# Side-chain choices in a minibinder for a Thalassomonas chaperone

A loop tyrosine flanks the strand where a 69-residue minibinder meets its target, a type III secretion system chaperone from Thalassomonas.

Target sequence: MAINQPQQEIIKQFAKQLGYQDADFVDEHGLALLIDNKVQINILNQQERCLLLAYIAPLDDENRLKLYETLLDANHDQDALGGASLGICPRKKSIALSLAIDSEGLDVSLLQQAFDRVLEASLLWHDRLKNQVSELQVDEAPDLPLATNFHAVMA

Starting binder: MEKVDYGDRTLEPLDVDPKDPKEYRKEQIEIWANAAIELLESMLENGDFDPERAERIVSYYAESIKKAQ

The two are predicted to dock like this:
Amino acid sequence: MAINQPQQEIIKQFAKQLGYQDADFVDEHGLALLIDNKVQINILNQQERCLLLAYIAPLDDENRLKLYETLLDANHDQDALGGASLGICPRKKSIALSLAIDSEGLDVSLLQQAFDRVLEASLLWHDRLKNQVSELQVDEAPDLPLATNFHAVMA
Amino acid sequence: MEKVDYGDRTLEPLDVDPKDPKEYRKEQIEIWANAAIELLESMLENGDFDPERAERIVSYYAESIKKAQ
Repeated sequence: MAINQPQQEIIKQFAKQLGYQDADFVDEHGLALLIDNKVQINILNQQERCLLLAYIAPLDDENRLKLYETLLDANHDQDALGGASLGICPRKKSIALSLAIDSEGLDVSLLQQAFDRVLEASLLWHDRLKNQVSELQVDEAPDLPLATNFHAVMA
Repeated sequence: MEKVDYGDRTLEPLDVDPKDPKEYRKEQIEIWANAAIELLESMLENGDFDPERAERIVSYYAESIKKAQ
């Protein structure tokens, strides 16, 4: 099983940009970061891709049907996701957000840009799912035509 | 490369679980298939089957599978 060592070095360079002078904690599988004690973002070293996989909120079985439709709607509309996709990780009992980058041509700048997009989307969706504010905003499609007050919830 | 500053945010390194990406795509396919079924069954149980919403649920499920990574 070949390890993508050039990509591992790019992930180490990213960790150094975060302020970790000795990035030995970045191993052959990548890097995991806990952000504000709220979301975990994994930067996973794969053969042909770098996969950013975030655990963004606990999975709540009590509102499962509403959750499913909310996530499906969000995956249809990419504006709020920065190119990422929403999913579920049952093993971690978590709602997840993921973004894959091709290994070919990857450098630290592209990795940082992808991380920033995943970070922004993960924190937004952490807050939305925690507070269930999505019921007040209809969905992630801000361009929907409104016949009445823009602040009104629409379906 | 210049150092990146995330302000007041804390970024705590953790050990990577090497099994995390192992089955993620397969899990997403199964989860979204089951979710679509549950949503459609809920529409029938509530007595308000809506063909346009049903078509939308199936379409969105296919899109979520396509995007699963």

Every structure and outcome here comes from computation, not from measured affinity. Each design is compared with the parent sequence, the best so far, and substitutions always belong to the binder.

## D17→E

What does a longer acid do in this loop?

Result: Predicted binding is about the same, so the parent sequence stays. D17 forms salt bridges with target R91 and K92, while glutamate keeps only the latter.

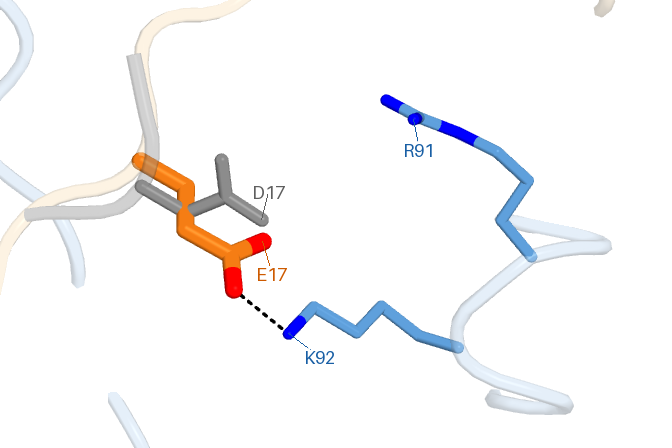
D17→E beside target R91 and K92, with the old side chain gray, the new orange and target residues blue. The close-ups each come from a single predicted structure, whose polar contacts are dashed; the text follows the consensus of the predictions, so the two can differ.

## K19→I + Y24→W

How do greasier side chains fare in the loop and first helix?

Result: Predicted binding is stronger, and both substitutions carry forward. Position 19 trades a backbone hydrogen bond to target R91 for packing against target L44 and L53. W24 keeps target L53 and exchanges S98 for I88, C89 and A96. Better hydrophobic burial is plausible, though neither substitution is isolated.

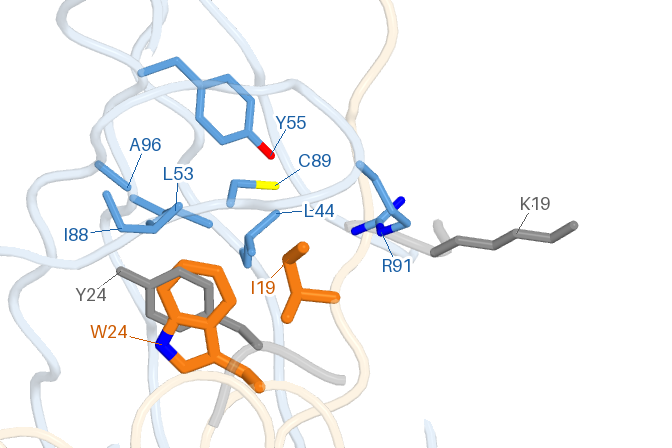
K19→I and Y24→W among target L44, L53, I88, C89 and A96.

## P13→A + R25→K + E27→K

What follows from a strand alanine and two helical lysines?

Result: The set is predicted to be advantageous and enters the parent sequence. A13 still touches target Y20 and F25, adding a backbone hydrogen bond to Y20. K25 loses arginine's close approach to positively charged target R49 in this model, and position 27 stays against target P90.

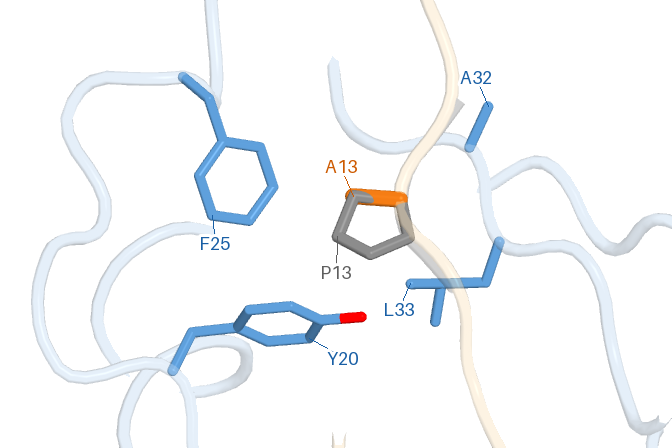
P13→A near target Y20 and F25.

## E12→T + E38→S

Do these two glutamates matter?

Result: Their replacement is predicted to be tolerated, but is not kept. T12 preserves backbone pairing with target L34, which needs no particular side chain. S38 gives up a salt bridge to target R64 and most contact with L65, suggesting these contribute little.

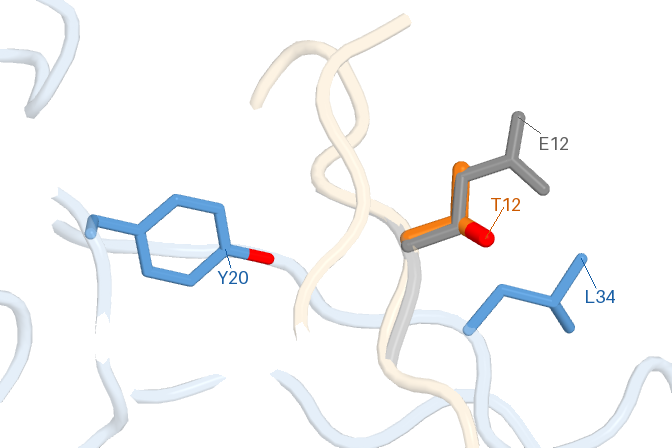
E12→T beside target Y20 and L34.

## I19→M + S64→Q + Q69→W

Does the interface welcome these longer or bulkier residues?

Result: Predicted binding is weaker, and the parent sequence stands. M19 loses target L44 and L51, although its backbone bonds to target Q46. Q64 still bonds to target N75, while W69 loses hydrogen bonding to target R49. Either loss could be responsible.

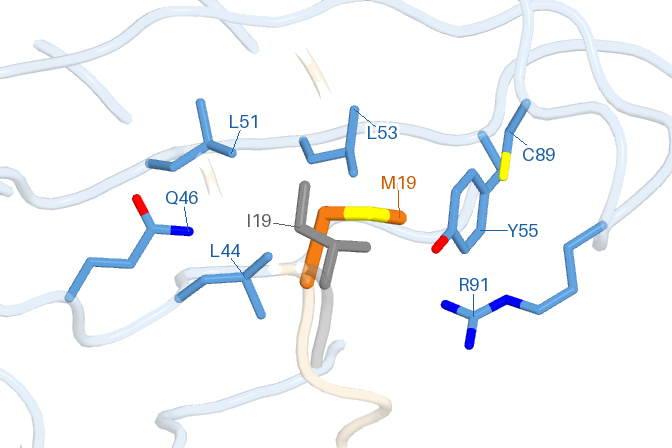
I19→M among target L44, Q46, L51 and L53.

## A13→P

What if proline alone returns to the strand?

Result: The reversal is predicted to be damaging, so alanine stays. Packing against target Y20 and F25 survives, but the backbone hydrogen bond to Y20 disappears, probably because proline has no amide hydrogen to donate.

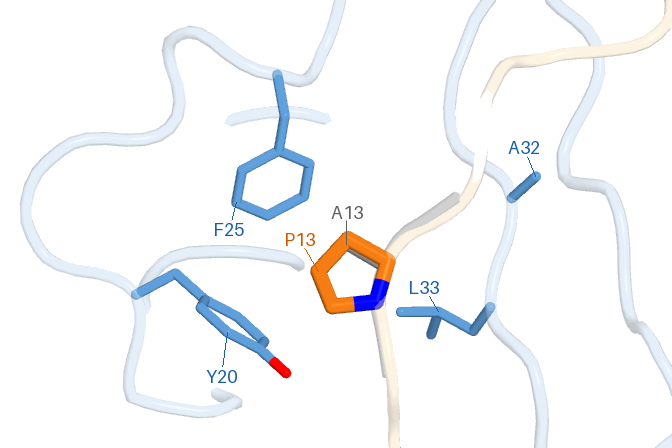
A13→P near target Y20 and F25.

## D8→G + I19→V + E63→A

What does trimming three side chains do?

Result: Predicted binding barely moves, and nothing carries forward. G8 gives up a marginal contact with target D36, and A63 still meets target H76. V19, like methionine, loses target L44 and L51 and bonds to Q46, so those packing contacts appear dispensable.

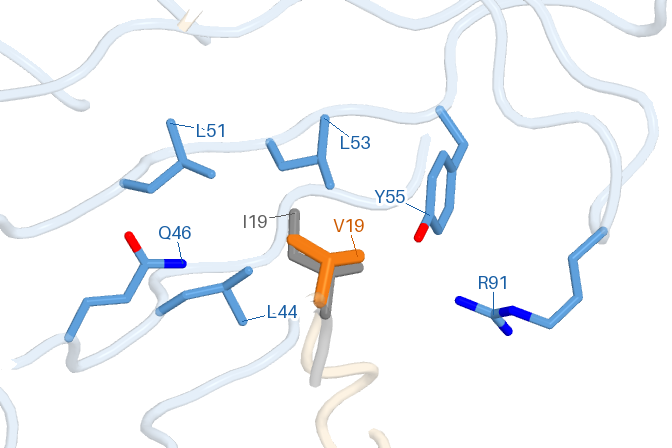
I19→V among target L44, Q46, L51 and L53.

## D17→Y + P21→T + K67→Q

Can neutral polar residues serve at these positions?

Result: They are predicted to be tolerated, without displacing the parent sequence. Y17 forfeits salt bridges to target R91 and K92. T21 hydrogen-bonds to target Q46, and position 67 switches its bonding from target N75 to S85. Either the salt bridges matter little or the new bonds compensate.

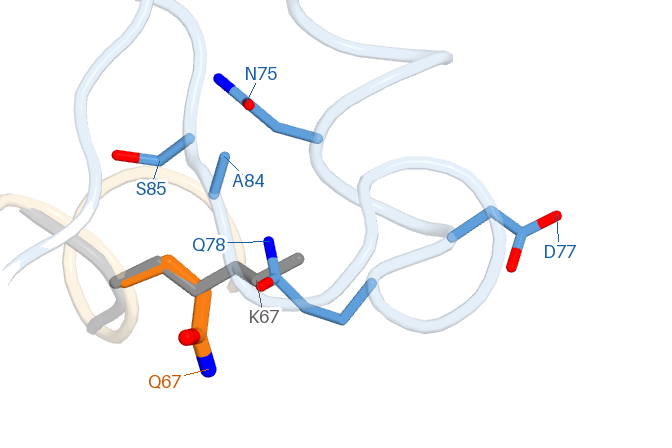
K67→Q near target N75 and S85.

## M1→L + A35→N + Q69→W

What happens when both termini change along with a helical alanine?

Result: Weaker binding is predicted, and the design is dropped. L1 loses target F25, N35 remains against target Y68, and W69 keeps only the backbone bond to target R49. Tryptophan 69 recurs in a weaker design, but again with other substitutions.

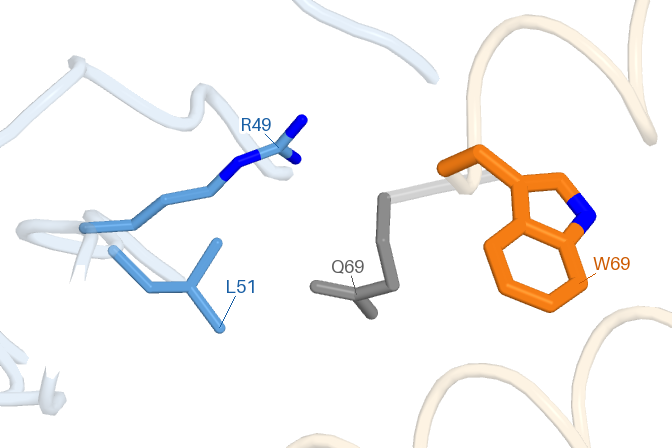
Q69→W beside target R49 and L51.

## A13→E

How does an acid fare in this strand position?

Result: It is predicted to be damaging and is not retained. E13 loses target Y20 and F25, the binder shifts, and its Y6 leaves target L18 and F115. A negative charge may be poorly accommodated beside those aromatic rings.

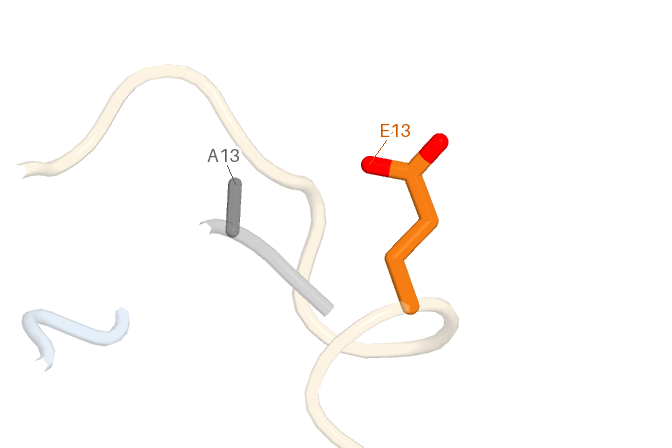
A13→E with the old binder laid onto the new pose and no target residue close enough to draw.

## L14→F + R53→Q + S64→R

What comes of a strand aromatic and a relocated helical charge?

Result: Predicted binding weakens, leaving the parent sequence in place. F14 keeps leucine's partners, target A32, L34 and Q40. Q53 loses the salt bridge to target E69, and R64 bonds to target S85 instead of N75. The lost polar contacts may matter, but their effects are not separated.

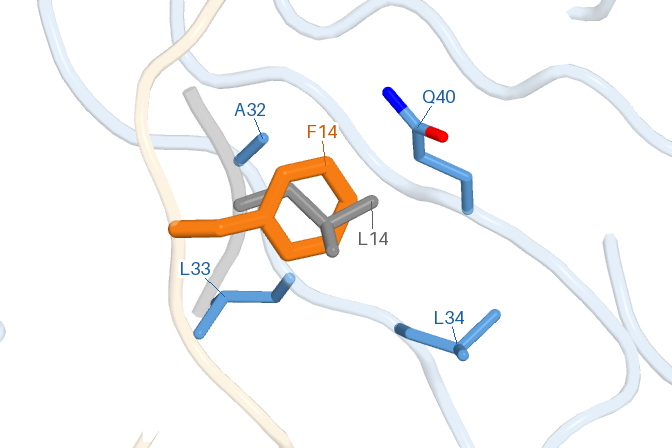
L14→F against target A32, L34 and Q40.

## V4→Q + V16→I + Q28→W

How does the site respond to three larger residues?

Result: Predicted binding is much weaker, and none is kept. Q4 loses packing against target G19 and Y20, whereas I16 adds target D27, A32 and L44. W28 lies against target L86 and G87 but loses glutamine's hydrogen bond to the target I88 backbone. Positions 4 and 28 are the likelier causes.

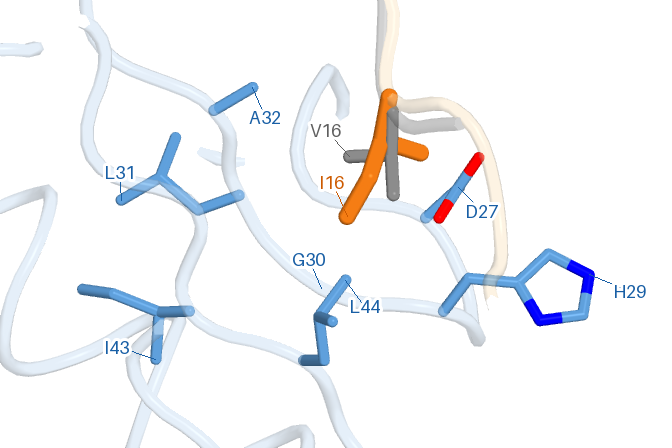
V16→I near target D27, H29, A32 and L44.

## A13→K + Q69→R

Do positive charges suit these positions?

Result: The pair is predicted to be damaging and is discarded. K13 preserves alanine's contacts with target Y20 and F25. R69 keeps its backbone bond to target R49 but brings like charges together, so repulsion may contribute.

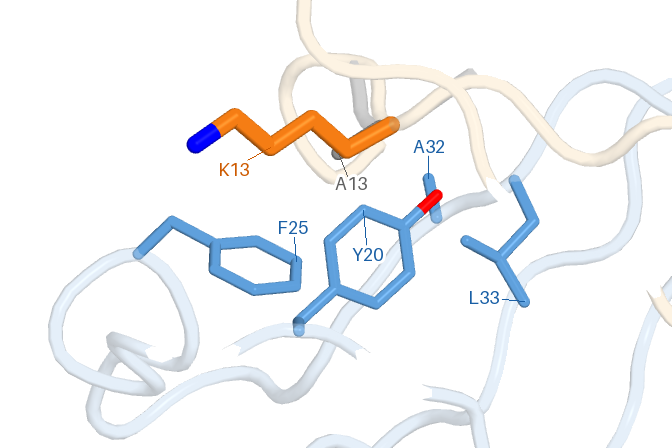
A13→K near target Y20 and F25.

## I57→G

What does removing this second-helix side chain do?

Result: Binding is predicted to be weaker, so isoleucine remains. I57 only grazes target E69, and the contacts offer little explanation. Glycine may destabilize the binder's helix.

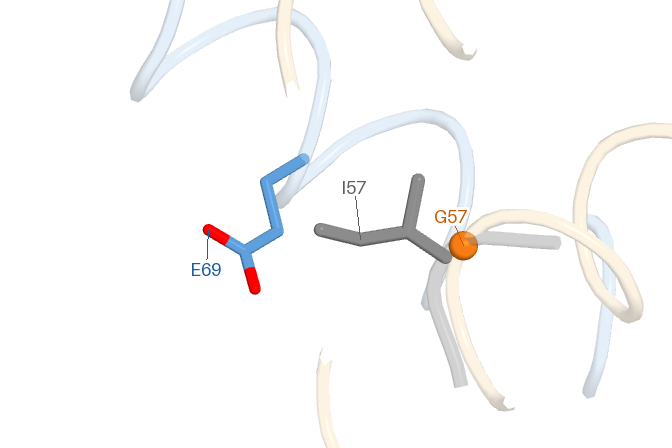
I57→G beside target E69.

## L11→F + P18→F + L39→G

How do two phenylalanines and a helical glycine fare?

Result: Together they weaken predicted binding and are set aside. F11 gains target F115, while binder Y6 loses target F115, D116 and L119, suggesting competition for space. F18 loses a backbone bond to target R91, and G39 surrenders most packing against target L65 and E69.

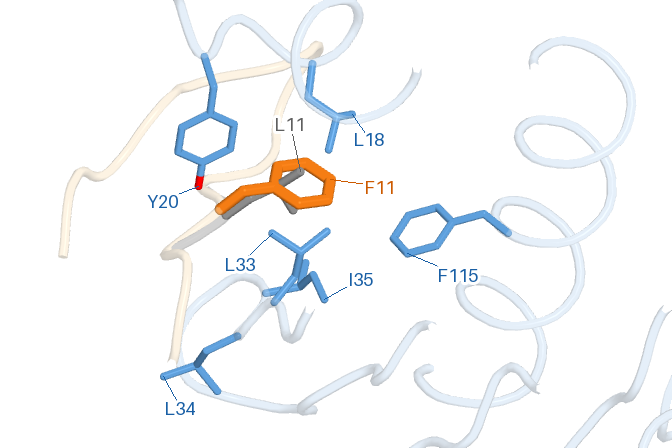
L11→F among target L18, L33, I35 and F115.

## Y61→A

What if this second-helix tyrosine loses its ring?

Result: Stronger binding is predicted, making this the parent sequence. Both residues merely brush target L72. Binder E63 gains a hydrogen bond to target H76 while some packing elsewhere disappears, so the contacts do not clearly explain the gain. Alanine's preference for helices might help.

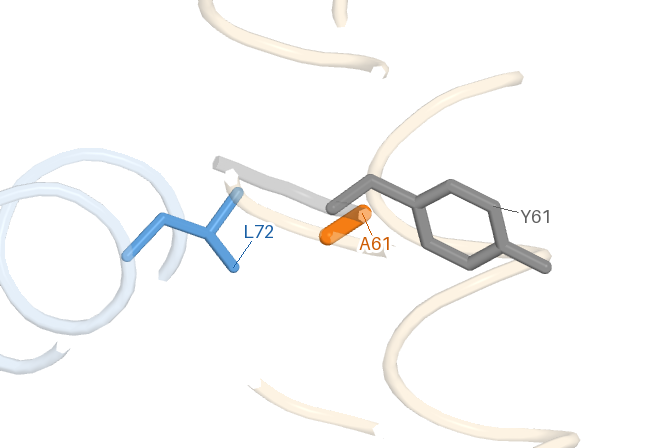
Y61→A beside target L72.

## P21→M + K25→A + K67→Y

What follows from replacing a proline and two lysines?

Result: Predicted binding is essentially unchanged, and the parent sequence stays. M21 reaches target R49, L51 and A100. A25 removes a positive charge that lies near target R49 in this parent, and Y67 trades target N75 and S85 for Q78. Gains and losses may cancel.

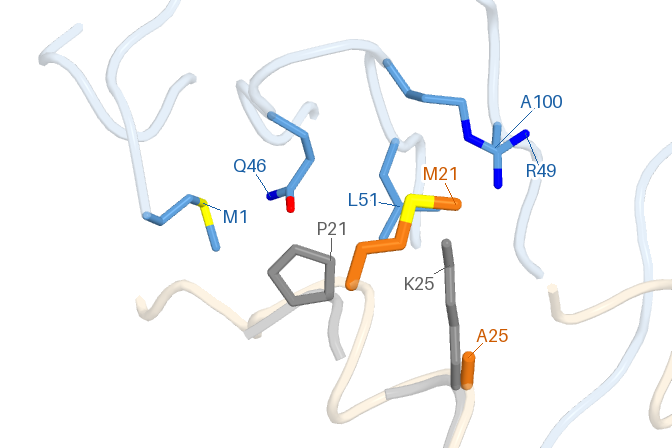
P21→M and K25→A near target Q46, R49, L51 and A100.

## What the predictions favor

The best design overall carries P13→A + K19→I + Y24→W + R25→K + E27→K + Y61→A, and its predicted binding is much stronger than that of the starting binder.

Final binder: MEKVDYGDRTLEALDVDPIDPKEWKKKQIEIWANAAIELLESMLENGDFDPERAERIVSYAAESIKKAQ

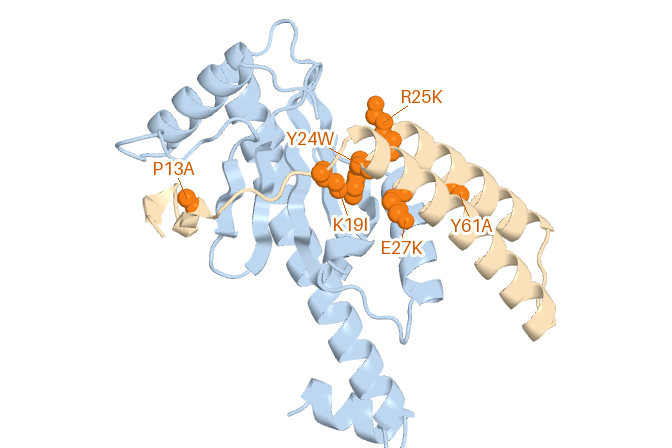
The final complex, with the target pale blue, the binder pale orange and side chains that differ from the start as orange spheres.

The predictions favor a binder strand whose positions 10, 12 and 14 pair with the backbone of target D36, L34 and A32, supported by packing from binder V4, Y6 and L11. At position 13, alanine beats proline and glutamate, probably because it is nonpolar and leaves its backbone free to bond to target Y20.

Beyond the strand, they favor an aliphatic residue at 19 together with tryptophan at 24, both against target L53. Binder Q28 bonds to the target I88 backbone, and W32, never varied, covers target Y68, L71 and L72. Binder R53, S64 and Q69 supply polar partners for target E69, N75 and R49, although the evidence comes from combined substitutions. Alanine is preferred to tyrosine at 61, and the salt bridges from 17 and 38 appear optional.

The clearest things to avoid are proline or glutamate at 13 and glycine at 57. Combined substitutions also argue against tryptophan or arginine at 69 and, most strongly, the set containing glutamine at 4 and tryptophan at 28.